The target is a protein chain annotated as dihydroorotate dehydrogenase, possibly a single domain of it. The site lies mainly along a strand near its C-terminus and the loop that follows, offering a mixture of backbone hydrogen-bonding groups, hydrophobic side chains and acidic residues. All structures and binding effects described here come from computation, and none has been measured at the bench.

Target sequence: MQETPAIIYKIVPETLWTAARAEGMFEGAAIDLTDGFIHFSTAKQVAETAARHFSGQVDLLLIAVDGAALGDKLVYEPSRGGDLFPHLYAPLPFSAVLWETPLSLDHDGQHQFPEIL

Starting minibinder, 79 residues: MIKLLYQLKRNGVAKPGEFVEAFIDDKDKTAPITIKLRGREYSSLRSPDAMRKLEIVLRQVERQLNTEAELRKEEEVAQ

The two are predicted to dock like this:
């Protein structure tokens, strides 16, 4: 039986997220628009995502999303390393967003993730 | 402003000093709900299902606390 995590995560620049909130829908970051789906990470994947793609960046938000609310447009597909990553083939409605929190760097330059993931 | 206080439990036992605070502006239905836990703030956008979202977050927190308790137990037995 495949266990699909109920809560999935997106790291996003604060300015991009604020603009999306004003529009009422998040259509994706540049890479998502290029690839044709919104990239997410599971709890186990998100720290590596930050290290690989957001190293040293400030003014980021960590967005928690209710995967169960997204229906069949959320698909787990192989990506880096062959592991399954959540991909959303639709814009993300804000009704599916559970919470947002600033994702700040610590004194070693690594992003500080909340204990709840 | 309404302040809700949720006492966190680990395996059914209340953990003193650990709770989730939720601040809901009862006069501005567009204001986000502020959630505070262990010195960190989270924002949840207000929507018709805001209380359902809060329930999901609280279950997430309780699952994390139960996982921590089980890991600590295993470490103690292994010593």
């Amino acid at each position: 039986m495949q266990e699909t995590p109920a809560i999935i995560y997106k790291i996003v620049p604060e300015t991009l997220w604020t603009a999306a909130r004003a529009e009422g829908m998040f259509e994706g970051a540049a890479i998502d628009l290029t690839d044709g789906f919104i990239h997410f990470s599971t709890a186990k994947q998100v720290a590596e995502t930050a290290a690989r793609h957001f190293s040293g960046q400030v003014d980021l938000l960590l967005i928690a999303v209710d995967g169960a609310a997204l229906g069949d447009k959320l698909v787990y597909e192989p990506s880096r390393g062959g592991d399954l990553f959540p991909h959303l083939y639709a814009p993300l409605p804000f009704s599916a967003v559970l919470w947002e929190t600033p994702l700040s760097l610590d004194h070693d330059g690594q992003h500080q993730f909340p204990e709840i993931l | 402003m309404i302040k809700l206080l949720y006492q966190l439990k680990r395996n059914g036992v209340a953990k003193p000093g650990e709770f989730v605070e939720a601040f809901i502006d009862d006069k501005d239905k567009t204001a986000p709900i502020t959630i505070k836990l262990r010195g960190r703030e989270y924002s949840s956008l207000r929507s018709p299902d805001a209380m359902r979202k809060l329930e999901i977050v609280l279950r997430q927190v309780e699952r994390q606390l139960n996982t921590e308790a089980e890991l600590r137990k295993e470490e103690e037995v292994a010593q």

In the starting model, the binder's fourth strand pairs with the target at Glu100 and Thr101. The binder's helix lies across target Leu98, Trp99 and Ile116. Each mutant is made from the current lead and compared with it, beginning with this design.

The swap S44I is predicted to be strongly advantageous, and the mutant becomes the current lead. Ser44, on the binder's fourth strand, hydrogen-bonds to the backbone of target Leu98. Isoleucine gives up that bond and only grazes target Leu98 and Trp99, while neighbouring binder Leu45 gains contact with target Glu100. Since the new side chain touches so little, the benefit may come from the preference of β-branched residues for an extended backbone, which could steady the pairing strand.

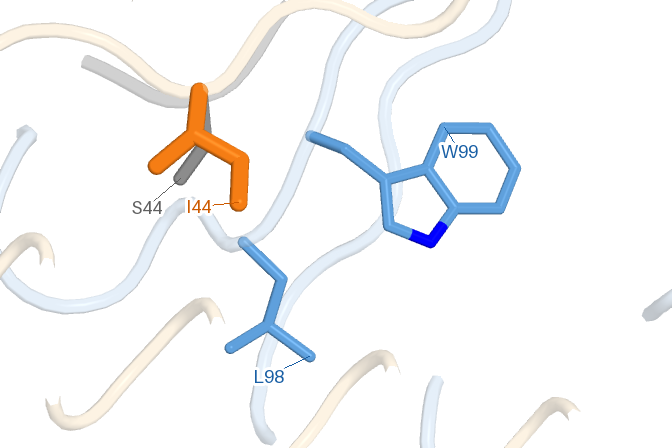
The S44I swap beside target Leu98 and Trp99, with the old side chain in gray, the new one in orange and target residues in blue. In every panel, a dashed line is a polar contact in that particular model; the description keeps to bonds found in a majority of the models.

L37I, on the binder's third strand, is predicted to be tolerated, without a clear gain. Leucine merely brushes target Ile116, whereas isoleucine rests against it. The closer hydrophobic contact appears to add little, and Leu37 stays.

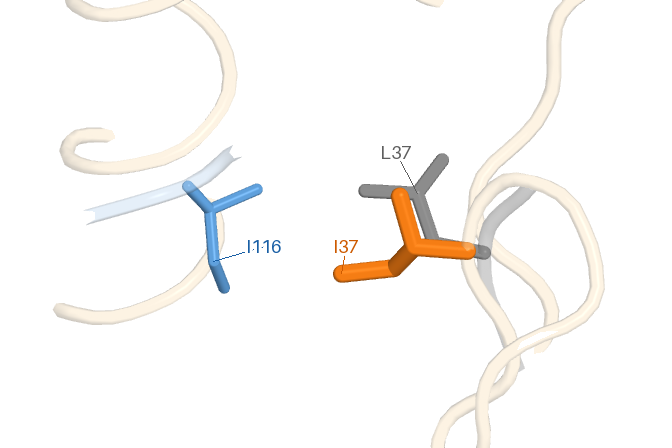
The L37I swap, shown with target Ile116.

For Y42L, the predicted effect is severely damaging. Tyr42 projects from the binder's fourth strand onto target Trp99, Thr101 and Pro114, bridging the target's strand and terminal loop. The mutant cannot be placed reliably on the target, so its contacts are unknown. A likely reading is that the shorter leucine cannot replace a broad, flat ring across this surface. Tyrosine is retained.

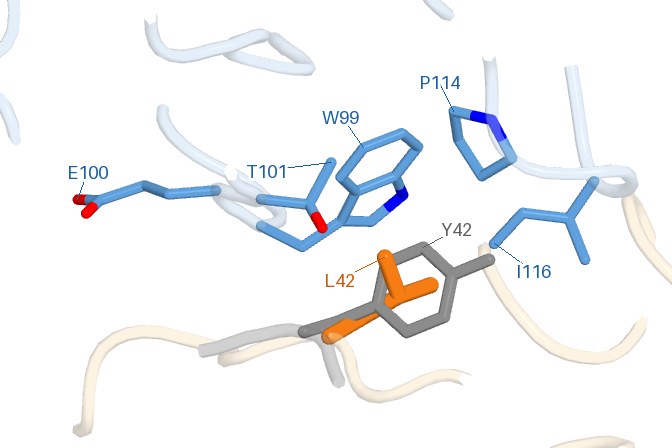
The Y42L swap among target Trp99, Glu100, Thr101, Pro114 and Ile116.

In the binder's helix, V57F is predicted to be advantageous. Valine contacts target Trp99, while phenylalanine reaches both Trp99 and Ile116. Binder Arg40 also settles against target Thr101, and binder Gln60 gains a hydrogen bond to the backbone of target Ile116. The larger ring plausibly fills space between hydrophobic target side chains. The current lead now carries S44I/V57F.

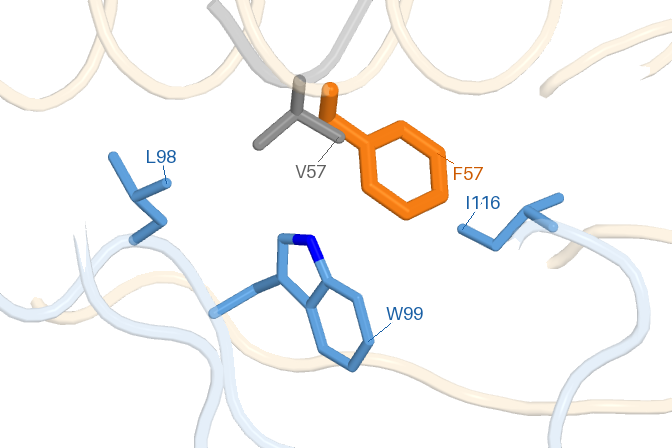
The V57F swap with target Leu98, Trp99 and Ile116.

K15L is predicted to be neutral. Neither lysine nor leucine at this binder loop position keeps a lasting contact with the target. Elsewhere, binder Lys53 loses its hydrogen bond to the backbone of target Ser95, at no evident cost. The swap is not kept.

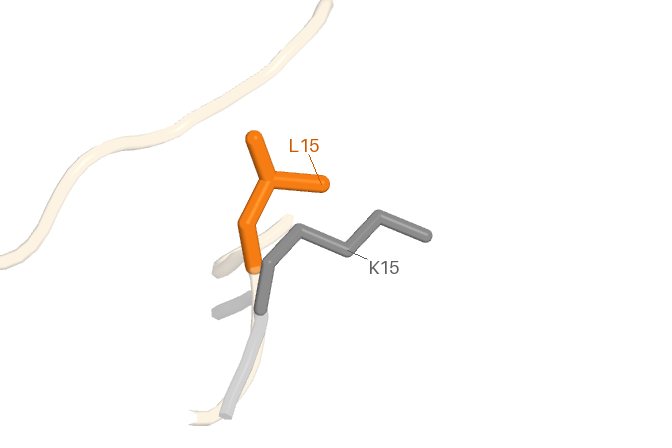
The K15L swap, with no target residue near enough to draw.

Back on the fourth strand, E41S is predicted to be tolerated, leaving the current lead unchanged. Binder Glu41 hydrogen-bonds to target Thr101 through its main chain, and serine does the same. A bond made by the backbone can survive a change in side-chain length and charge.

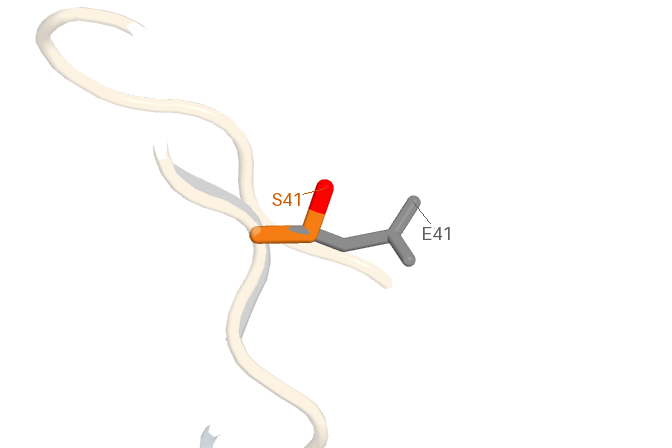
The E41S swap, drawn without target residues because none is close enough.

The R40A mutant is predicted to bind about as well as the current lead. Arg40, on the binder's fourth strand, hydrogen-bonds to target Thr101 and the backbones of Pro102 and Gln112, and lies against Thr101 and Pro114. Alanine keeps only the Pro114 contact. Around it, binder Leu37 and Arg38 gain packing against target Ile116 and Glu115, respectively, and binder Tyr42 trades its Thr101 contact for a hydrogen bond to the Ile116 backbone. Binder Phe57 loses its contact with Ile116, and Gln60 its hydrogen bond there. These shifts may offset one another, or the arginine's bonds may be worth little in competition with water. Arg40 stays.

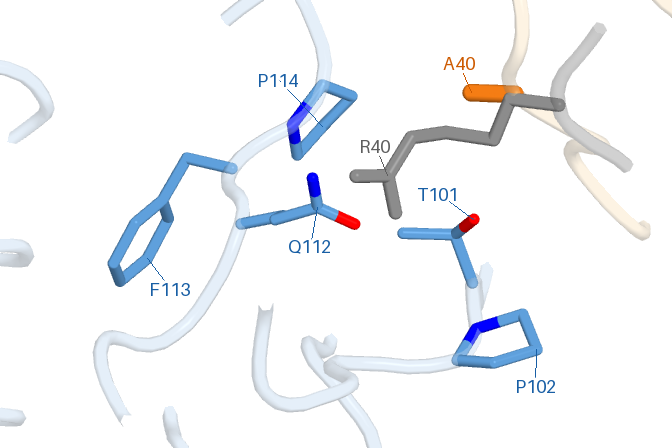
The R40A swap facing target Thr101, Pro102, Gln112, Phe113 and Pro114.

At the same position, R40F is also predicted to be neutral and is set aside. The ring lies against target Gln112, Phe113 and Pro114, replacing the arginine's hydrogen bonds with packing. Charged, small and aromatic side chains thus fare alike here, and all touch Pro114.

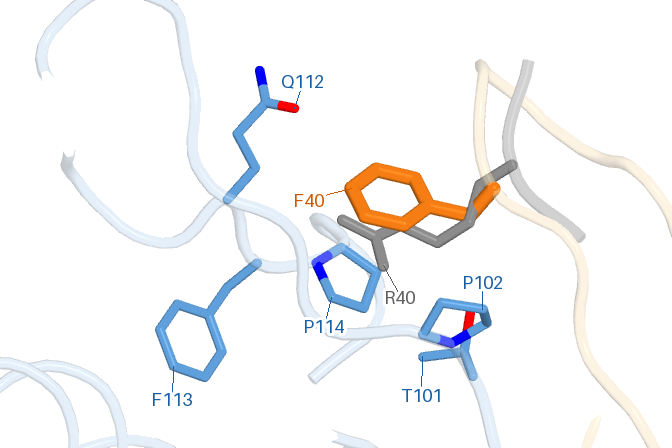
The R40F swap facing target Thr101, Pro102, Gln112, Phe113 and Pro114.

S43R is predicted to be tolerated but brings no advantage. This fourth-strand residue keeps its main-chain hydrogen bond with the backbone of target Glu100, and arginine adds packing and a salt bridge to that glutamate. Binder Leu45 meanwhile loses its contact with Glu100. That loss, or the cost of stripping water from the charges, may cancel the gain, and Ser43 remains.

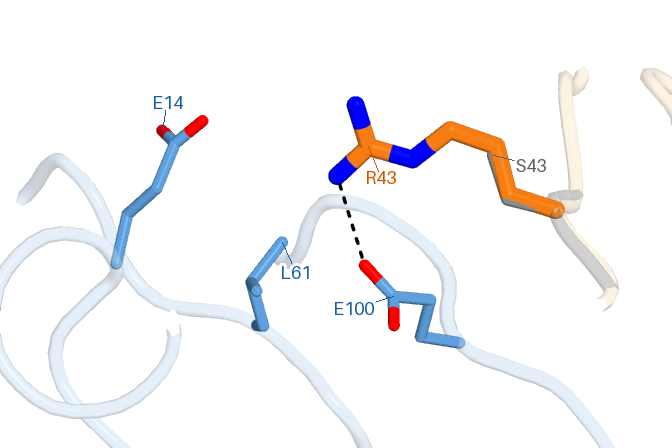
The S43R swap with target Glu14, Leu61 and Glu100.

In the binder loop after the fourth strand, L45P makes little predicted difference. Leucine touches target Arg21, Phe94 and Glu100, whereas proline touches Val97, and binder Lys53 loses its hydrogen bond to the backbone of target Phe94. This edge of the interface seems to accept more than one arrangement. The current lead keeps leucine.

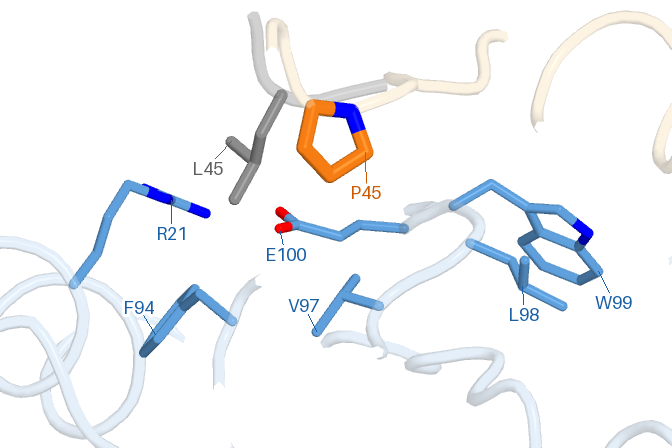
The L45P swap with target residues including Arg21, Phe94, Val97 and Glu100.

The prediction for S43N is neutral, and the swap is not carried forward. Asparagine pairs with the backbone of target Glu100 just as serine and arginine do, suggesting that binder position 43 contributes chiefly through its main chain.

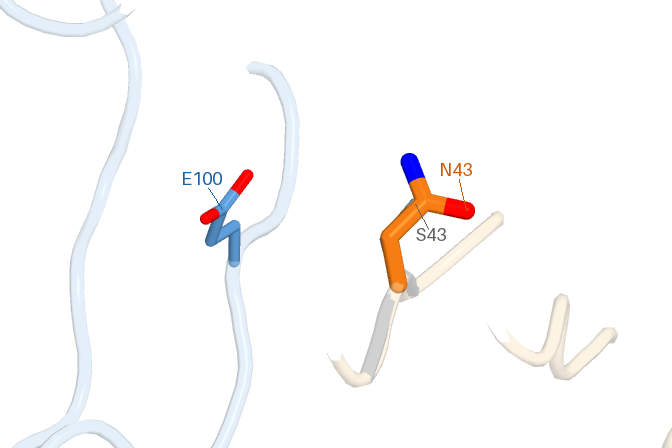
The S43N swap beside target Glu100.

R72I, on the binder's fifth strand, is predicted to be highly advantageous. Neither residue makes a persistent contact with the target, but the end of the binder's helix engages more fully: Gln64 now meets target Leu117, and Leu65 meets target Glu115 and Ile116. An unfavourable approach between the negative charges of binder Glu68 and target Glu115 also disappears. Isoleucine may act indirectly, by stabilizing its strand or adjusting how the helix sits. The current lead becomes S44I/V57F/R72I.

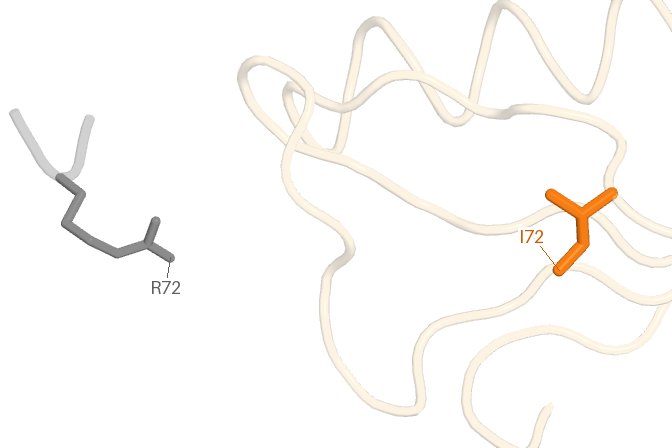
The R72I swap, with the old binder laid onto the new pose and no target residue within drawing range.

On the binder's first strand, Y6K is predicted to be very damaging and is discarded. Neither tyrosine nor lysine stays in contact with the target, so the interface offers no explanation. Replacing an aromatic ring with a flexible, charged chain may disturb the binder's own fold.

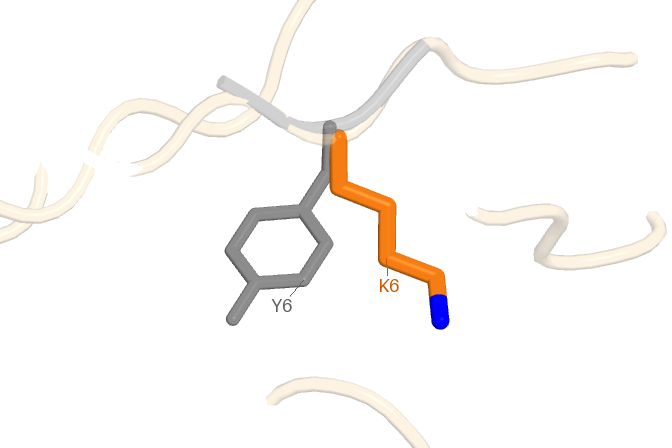
The Y6K swap, with no target residue close enough to appear.

The helix swap Q64S is predicted to be tolerated, with no net change. Binder Gln64 lies against target Ile116 and Leu117 and hydrogen-bonds to the Leu117 backbone. The shorter serine still touches Ile116 and bonds to that residue's backbone instead, apparently a fair exchange. Glutamine stays.

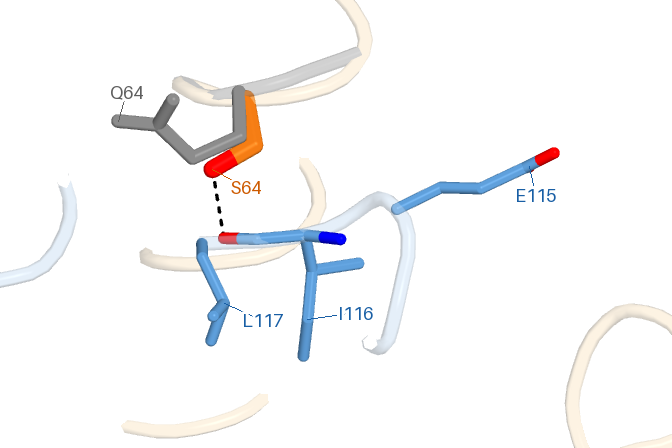
The Q64S swap alongside target Glu115, Ile116 and Leu117.

Repeated in the lead that now contains Ile72, E41S is again predicted to be neutral. The binder's main-chain hydrogen bond to target Thr101 persists, and Glu41 is retained.

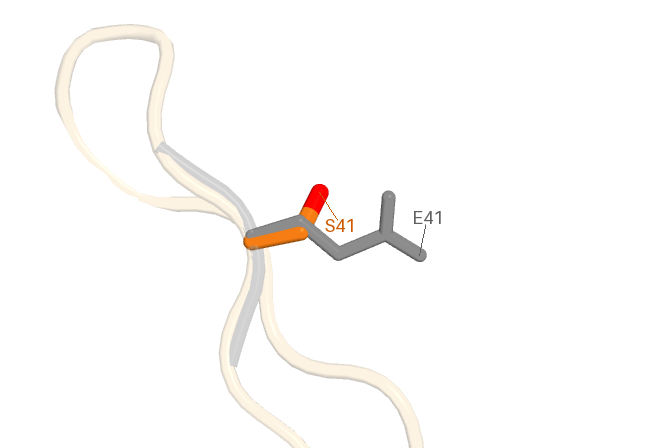
The E41S swap in the Ile72 background, with no target residue near enough to show.

I44A is predicted to be damaging, so isoleucine stays. Both side chains only skim target Leu98 and Trp99. With alanine, however, binder Leu45 loses contact with target Arg21 and Glu100, and binder Lys53 loses its bond to the backbone of target Ser95, although binder Pro48 gains contact with Ser95. Isoleucine outperforms both serine and alanine, which suggests that its bulk or β-branching helps to position the strand and the following loop.

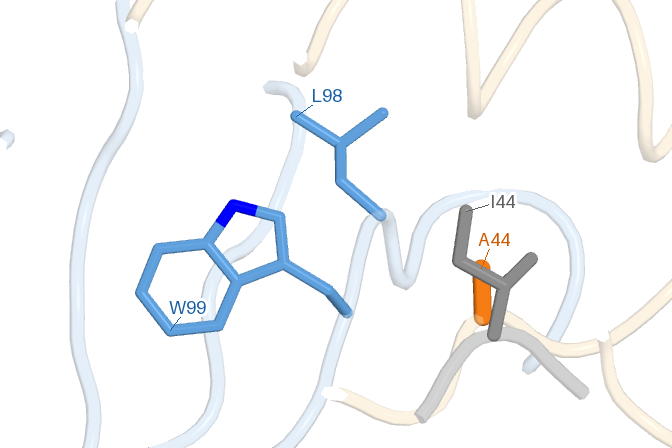
The I44A swap beside target Leu98 and Trp99.

The best design of the series is S44I/V57F/R72I. Its interface is modelled with confidence, and together the swaps are predicted to be strongly advantageous relative to the start.

Final sequence: MIKLLYQLKRNGVAKPGEFVEAFIDDKDKTAPITIKLRGREYSILRSPDAMRKLEIFLRQVERQLNTEAELIKEEEVAQ

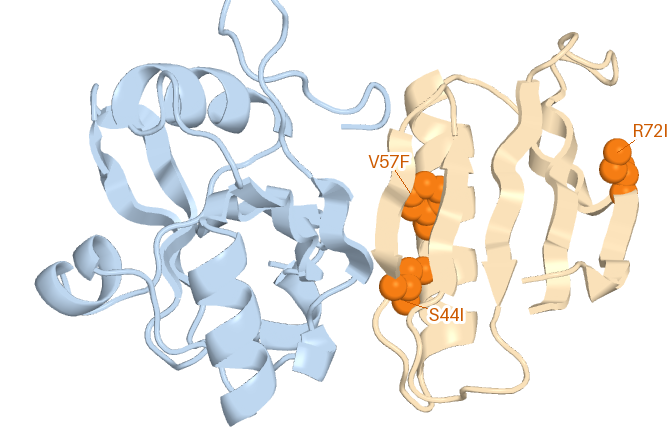
The whole final complex, with the target in pale blue, the binder in pale orange and the side chains changed by S44I/V57F/R72I as orange spheres.

Against this target, the predictions favor a binder strand that pairs with target Glu100 and Thr101 through the backbone of positions 43 and 41, where the side chains tried matter little. They favor aromatic rings at binder positions 42 and 57, spanning target Trp99 and the terminal loop around Pro114 and Ile116. Along the binder's helix, hydrophobic Ile56 and Leu65 add packing, while Lys53, Gln60 and Gln64 supply hydrogen bonds to the target backbone. Of these helix residues, only Gln64 is varied, and serine serves about equally well.

Isoleucine is favored at binder positions 44 and 72, probably as structural support, since it has little or no contact with the target at either. The changes to avoid are leucine in place of the ring at 42, a small residue at 44 and lysine at 6, and it may also help to keep acidic side chains away from target Glu115. Binder positions 37, 40 and 45 accept the alternatives tried, and an added salt bridge to target Glu100 does not by itself improve predicted binding.